# Replacements in an antibody against YALI0C09592p

The target is YALI0C09592p, a protein from the yeast Yarrowia lipolytica. Its site spans helices and loops, mixing acidic side chains with proline, cysteine and aromatic residues.

Target sequence: MKFSLITTTLVLLTVGSALPAPADNAPYACHKTCGEMILDSRKCASGNSWNRDCLCDPGTPFFDALDPCLQCGAALWNDYGSYLEPPLAFCGFPTKPY

Starting antibody Fv: VH: EVKLLESGPGLVQPSQTLSLTCTVSGFSLTDAYVSWVRQPPGKGLEWIAAISTTGTEYYNSALKSRLSINRDTSKSQVFLKMNSLQTEDTAIYFCTRYRGGDRTNYWGPGTMVTVSS VL: DIQMTQSPPSLSASLGDKVTITCQASQDISFQLAWYQQKPGKAPRQLIRYADTLQLGTPSRFSGSGSGRDFSFSISNVASEDIASYYCLQYLRLMTFGAGTKLEIK

This is the structural model for those sequences.
């Protein structure tokens, strides 16, 4: 098992699970941030679209998750992209991770 | 019921650091995006910085090297610091709330900052 | 960074006129544009959000249109209480005000 911070490592101990690591647990934190962003978009559903006041404005949960999610989401996009790209496009936001 | 109120030093000298406080009431800082906007006398509005509901900081690129924004959510206060003041930084400084679903916008009355040697 | 070019810098109008102010963004900002009114000595007031959506208490003689890069704001039937400066704001990425338009009544 591994418990690594600087070496990150390490060893060939190749099972995923217990860690940390640096101050953030990047895969988990990114899953959480982007996953919450999906849920936040669903709270703003309105008919076949979204309520702009709920989704696109500064200070909404969706808007505030944009940079935190897209900065790390490239590794997740196969799983998360189909849920996020439509509401991102609706607001005129970037639809792909940075 | 939503209110914002700026406070600051009034008069400062060039090269000093500006410290401004925006005290809010009627909402939690974790529910709103708060911005600082300034306006030099007789001139237009300039957005300078913001802090998100989660504490992410945003800065006007031209001013970023001199700015820091932070908050104390328990005191309902947002703080702006600007280093290396010049006379061109003389302006009224406003804080304002931007939040989805607002039916009206909320601004403080502004605080005048004069940078003069 | 997104630049906003606002025109004209000033307007002089008679009561009852229609006036139009424009803003152009340096890149596509979709509908993420607001219009503000600022009367002398006061904080700005948002009149329009999403390029064309009037905020609560905005008189219907105010209107906005446009998307992408080119946006317009109009006041029909200009009244004396419309003496103010007007600013566009993009809020897609960071925030950028236009330089403003001062409206005067002649």

All structures and binding outcomes here are computed, and none has been measured. Numbering runs sequentially along each chain, without an antibody numbering scheme.

In the starting model, heavy Tyr33 and Tyr98 and light Tyr91 and Met95 gather around target Pro58, while polar side chains meet target Asp53, Asp57, Asp64 and Asp67. Each design is built on and compared with the current lead, initially this starting antibody.

## Heavy Gly100Ser

Is heavy Gly100Ser favourable or unfavourable for binding? It is predicted to be unfavourable. This CDR-H3 glycine grazes target Asp53, Asp57, Pro58 and Thr60, and the serine design cannot be placed reliably. The loop may need glycine's small size or flexibility.

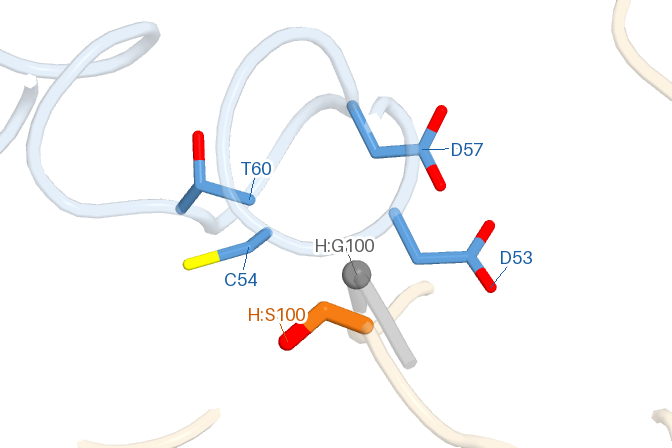
Heavy Gly100Ser, with the old side chain gray, the new one orange, and target Asp53, Cys54, Asp57 and Thr60 blue. In every panel, a dashed line is a polar contact in that particular model; the text counts only contacts that most of the models share.

## Heavy Gly100Ser/light Asp52Asn

Is heavy Gly100Ser/light Asp52Asn a stronger binder than the current lead? No, it is modelled as weaker. Light Asp52, in CDR-L2, has no consistent target contact, and the new complex is uncertain. The serine is already unfavourable alone, so the asparagine's effect is unclear.

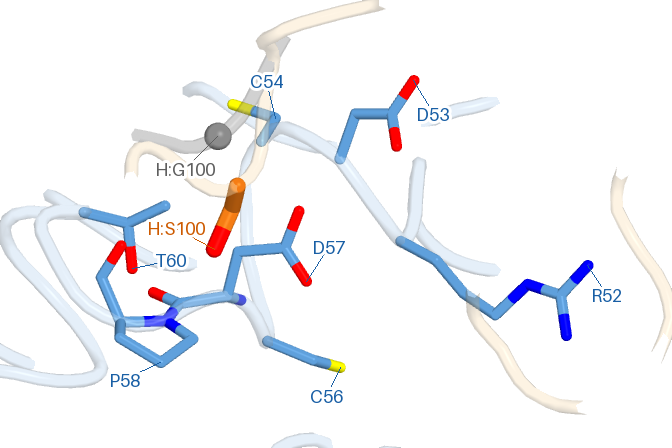
Heavy Gly100Ser with target Arg52, Asp53, Asp57, Pro58 and their neighbours.

## Light Asp52Glu

Is binding diminished by light Asp52Glu? Yes, the prediction is that it falls. Glutamate keeps the charge but lengthens a side chain with no regular target partner. No dependable arrangement emerges, so contacts cannot explain the loss.

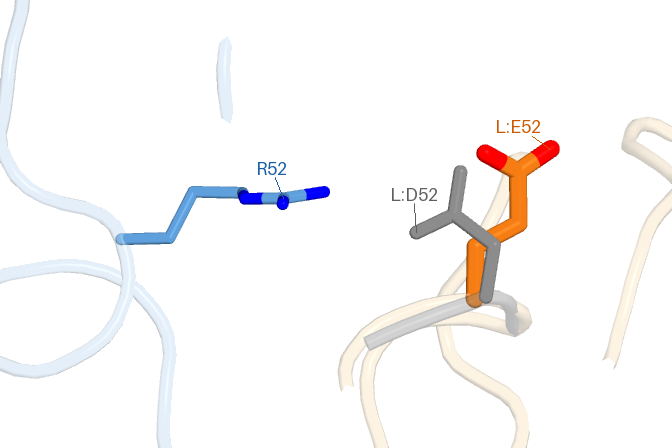
Light Asp52Glu with target Arg52.

## Heavy Val34Ile

Does heavy Val34Ile bind less or more avidly than the current lead? Far more avidly, by prediction, and it becomes the current lead.

Neither side chain at this CDR-H1 position consistently touches the target. Elsewhere, heavy Tyr58 now rests against target Asp67, light Phe31 meets target Cys56, and light Arg49 gains a salt bridge to target Asp53. The larger isoleucine may adjust the antibody's internal packing and so reposition its loops.

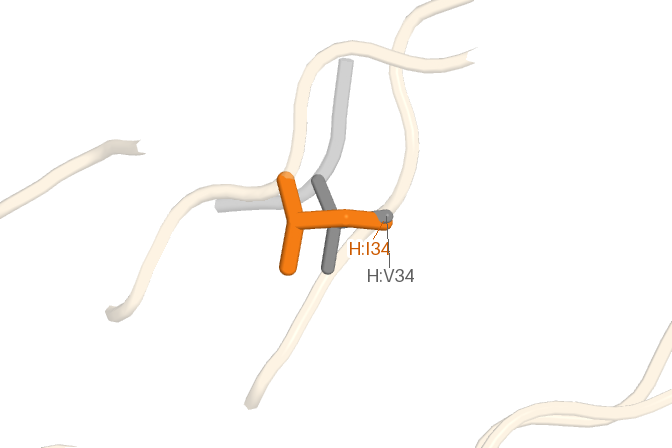
Heavy Val34Ile, with no target residue near enough to draw.

## Light Tyr91Asn

Would light Tyr91Asn be preferred for engaging the target? No, the current lead is expected to bind far better. The CDR-L3 tyrosine lies against target Pro58, whereas the asparagine design finds no reliable placement. Aromatic rings pair well with proline, and a small polar amide is probably a poor substitute.

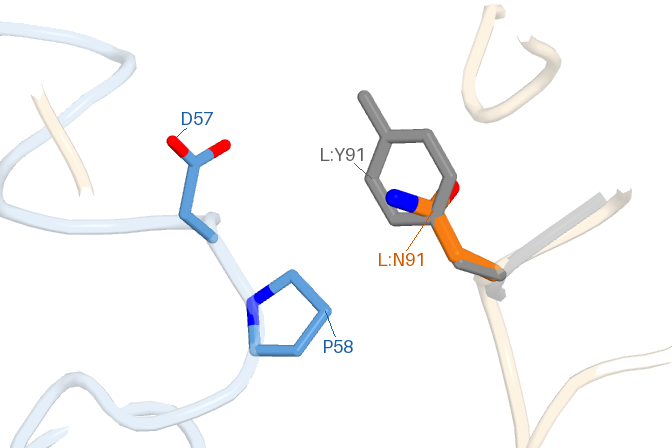
Light Tyr91Asn with target Asp57 and Pro58.

## Heavy Tyr98Leu

What is the binding consequence of heavy Tyr98Leu? A large predicted decline. Tyrosine in CDR-H3 presses against target Pro58, which leucine only brushes. Light Arg49 also loses its salt bridge to target Asp57, although light Ser30 and Gln32 gain contacts. The ring may help seat the proline's loop.

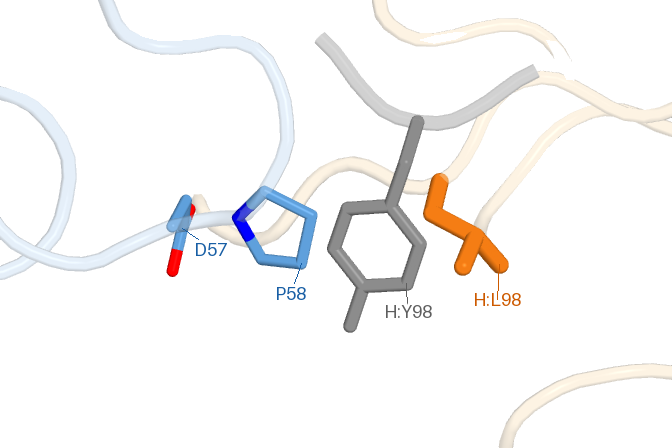
Heavy Tyr98Leu with target Asp57 and Pro58.

## Light Phe31Trp/Leu92Ile

Is light Phe31Trp/Leu92Ile favourable for binding? It is computed to be unfavourable. In CDR-L1, tryptophan keeps phenylalanine's contacts with target Arg52, Cys56 and Cys91 but loses Phe90. In CDR-L3, isoleucine keeps target Phe93 and adds Gly92. The new shapes may fit less well, but neither replacement can be blamed separately.

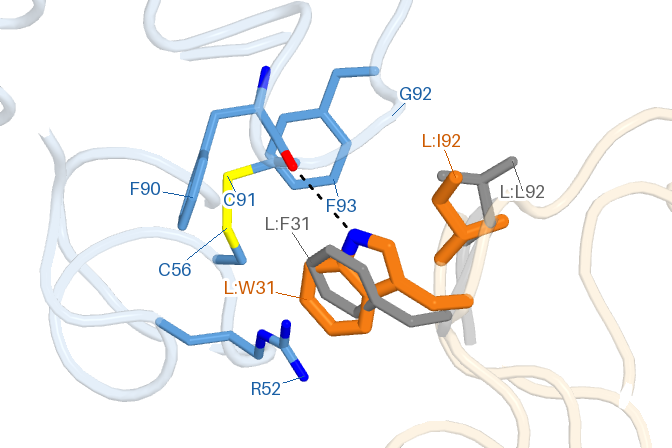
Light Phe31Trp/Leu92Ile with target Arg52, Cys56 and Phe90 through Phe93.

## Light Arg49Ser

Is light Arg49Ser a stronger binder than the current lead? No, it is predicted to be much weaker. This framework arginine forms salt bridges with target Asp53 and Asp57. Short, neutral serine cannot supply them, which probably explains why its design has no settled position on the target.

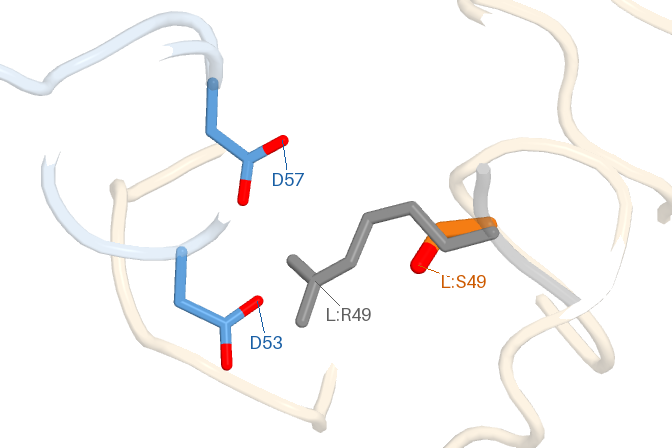
Light Arg49Ser with target Asp53 and Asp57.

## Light Tyr91Thr

Is binding diminished by light Tyr91Thr? Yes, modelled binding drops. Threonine preserves contact with target Pro58, but heavy Ser52 loses its contact with target Asp64, and heavy Thr53 its backbone hydrogen bond to that residue. Threonine's methyl group may replace part of the ring's surface, making it less costly than asparagine.

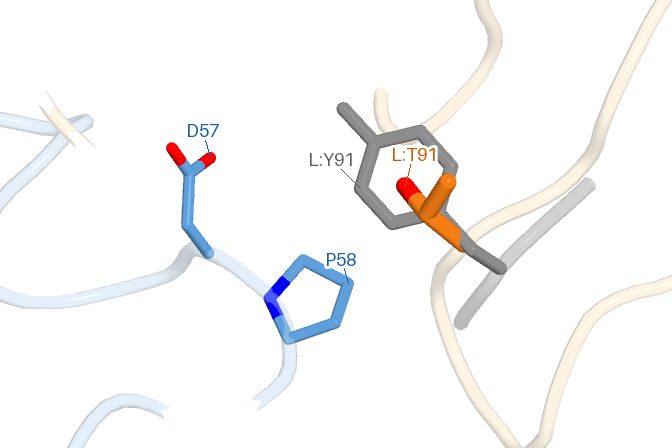
Light Tyr91Thr with target Asp57 and Pro58.

## Heavy Gly101Ser

Does heavy Gly101Ser bind less or more avidly than the current lead? Far less avidly, in the prediction. Both residues merely skim target Asp53, so the local contact explains little. Contacts from heavy Ser52 and Thr53 to target Gly59 and Asp64 rearrange, suggesting that a less flexible CDR-H3 shifts the wider fit.

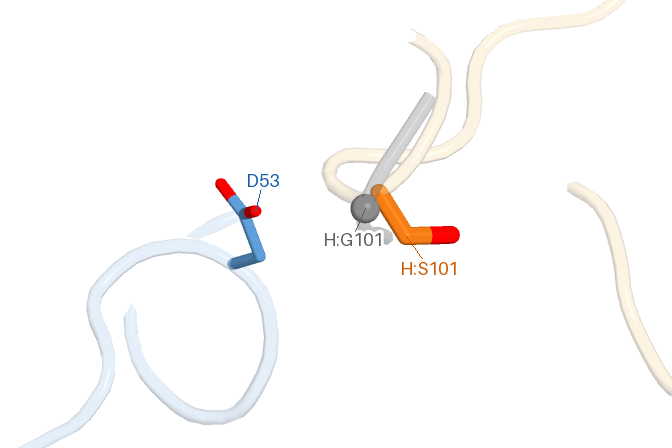
Heavy Gly101Ser with target Asp53.

## Light Gln32Phe/Tyr50Arg

Would light Gln32Phe/Tyr50Arg be preferred for engaging the target? No, predicted binding is about equal, and the current lead stays.

In CDR-L1, phenylalanine trades glutamine's hydrogen bond to the target Cys91 backbone for packing against target Cys56, Phe63, Cys91 and Phe93. In CDR-L2, arginine replaces tyrosine's hydrogen bonds with salt bridges to target Asp53 and Asp57. Gains and losses may cancel.

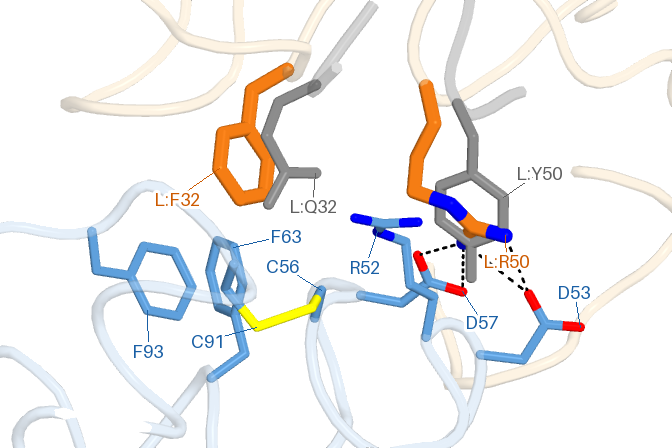
Light Gln32Phe/Tyr50Arg with target Asp53, Cys56, Asp57, Phe63, Cys91 and Phe93.

## Heavy Ser52Thr/light Gln32Arg

What does heavy Ser52Thr/light Gln32Arg do to binding? It brings a predicted improvement, and both replacements join the current lead.

Threonine in CDR-H2 sits against target Asp64, as serine does. Arginine keeps the hydrogen bond to the target Cys91 backbone, adds one to the Cys56 backbone, and lies along target Phe63, Gly92 and Phe93. Heavy Gly101 gains a backbone hydrogen bond to target Asp57, while light Phe31 loses some packing. Arginine's long stem and polar tip plausibly suit this spot, but the credit belongs to the pair.

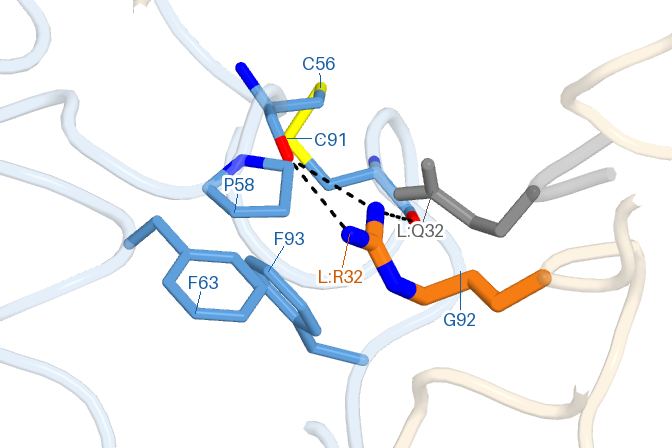
Light Gln32Arg with target Cys56, Phe63, Cys91, Gly92 and Phe93.

## Heavy Thr56Gln

Is heavy Thr56Gln favourable or unfavourable? Neither; it looks neutral in the model and is not kept. This CDR-H2 threonine has no lasting target contact, and glutamine only just reaches target Pro68, apparently too lightly to matter.

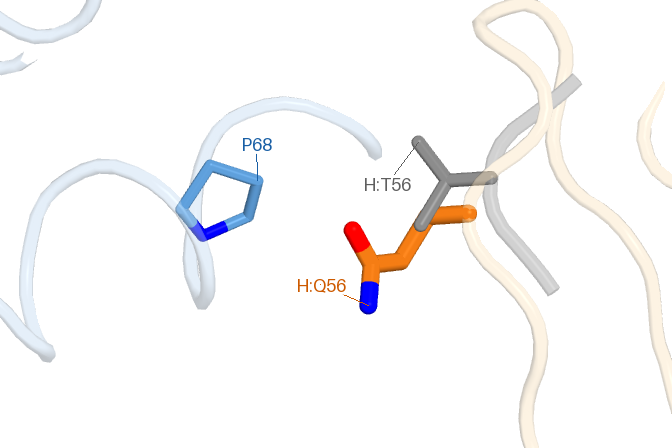
Heavy Thr56Gln with target Pro68.

## Light Tyr50Trp

Is light Tyr50Trp a stronger binder than the current lead? No, it is computed to be roughly equivalent, so tyrosine stays. Both rings touch target Arg52 and hydrogen-bond to target Asp57, which may explain the tolerance. Tryptophan adds packing against target Asp53 and Asp57 but gives up Cys56 and the bond to the Asp57 backbone.

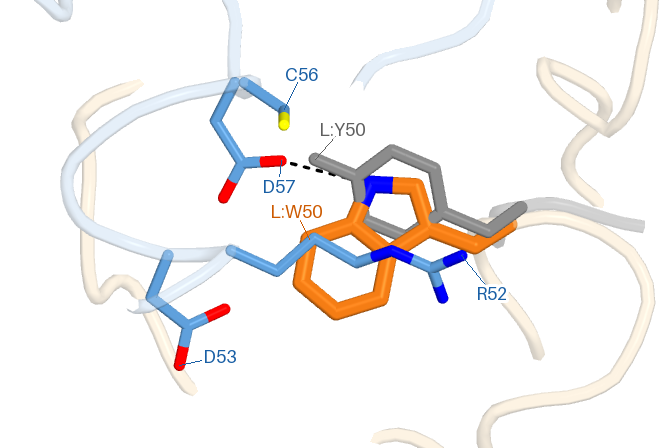
Light Tyr50Trp with target Arg52, Asp53, Cys56 and Asp57.

## Light Arg93Trp

Is binding diminished by light Arg93Trp? Yes, it is expected to fall sharply. The CDR-L3 arginine forms a salt bridge with target Asp67, while the tryptophan design yields no trustworthy complex. A bulky, neutral ring seems ill suited to this acidic partner.

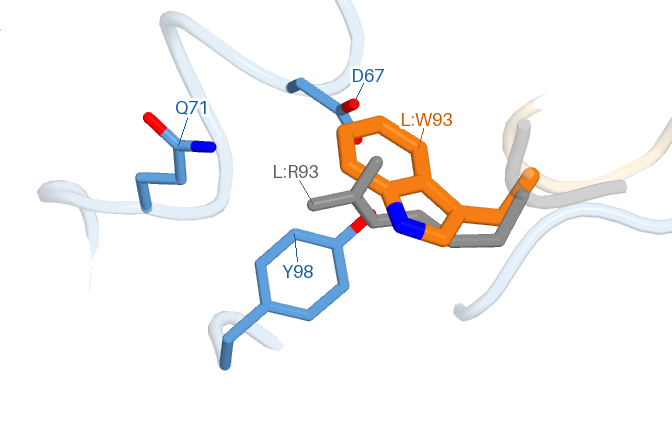
Light Arg93Trp with target Asp67, Gln71 and Tyr98.

## Heavy Arg99Gly

Does heavy Arg99Gly bind less or more avidly than the current lead? More avidly, by prediction, and the replacement is kept.

This CDR-H3 arginine lightly brushes target Asp57 and Pro58, and glycine brushes only Asp57. Light Arg49 loses its salt bridge to target Asp57, and light Thr53 its contact with target Arg52, so the contacts do not explain the gain. Glycine may relieve crowding or strain in the loop.

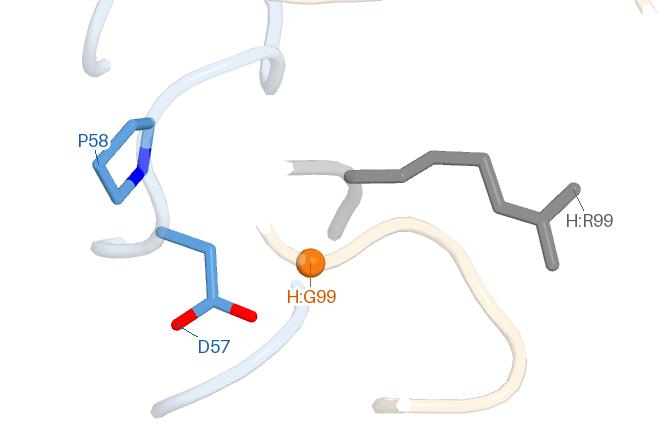
Heavy Arg99Gly with target Asp57 and Pro58.

## Heavy Val34Ile/Ser52Thr/Arg99Gly with light Gln32Arg

The best design overall carries these replacements. It is predicted to bind far better than the starting antibody, and its interface is modelled with confidence.

Final sequence: VH: EVKLLESGPGLVQPSQTLSLTCTVSGFSLTDAYISWVRQPPGKGLEWIAAITTTGTEYYNSALKSRLSINRDTSKSQVFLKMNSLQTEDTAIYFCTRYGGGDRTNYWGPGTMVTVSS VL: DIQMTQSPPSLSASLGDKVTITCQASQDISFRLAWYQQKPGKAPRQLIRYADTLQLGTPSRFSGSGSGRDFSFSISNVASEDIASYYCLQYLRLMTFGAGTKLEIK

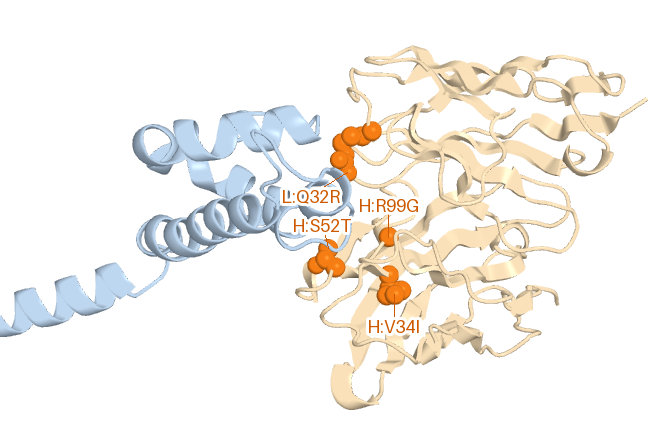
The final complex, with the target pale blue, the antibody pale orange, and side chains that differ from the start as orange spheres.

## What this target wants from a binder

The predictions favour aromatic rings around target Pro58, especially heavy Tyr98 and light Tyr91, supported by heavy Tyr33 and light Met95. They also favour positive charges facing the aspartates: light Arg49 at target Asp53, and light Arg93 at target Asp67. Heavy Thr53 and Tyr58 add hydrogen bonds to target Asp64 and Asp67, respectively.

Light Arg32, favoured together with heavy Thr52, offers a long side chain that bonds to the target backbone while lying against its phenylalanines. Light position 50 is more permissive, accepting tyrosine or tryptophan as a partner for target Asp57.

Positions with little direct contact matter too. The models prefer isoleucine at heavy 34 and glycines at heavy 99 through 101, possibly for their effects on loop shape. They disfavour serine at heavy 100 or 101, glutamate at light 52, and the light Phe31Trp/Leu92Ile pair. At the interface itself, they argue against shrinking the rings around target Pro58 or removing the charge of light Arg49 or Arg93.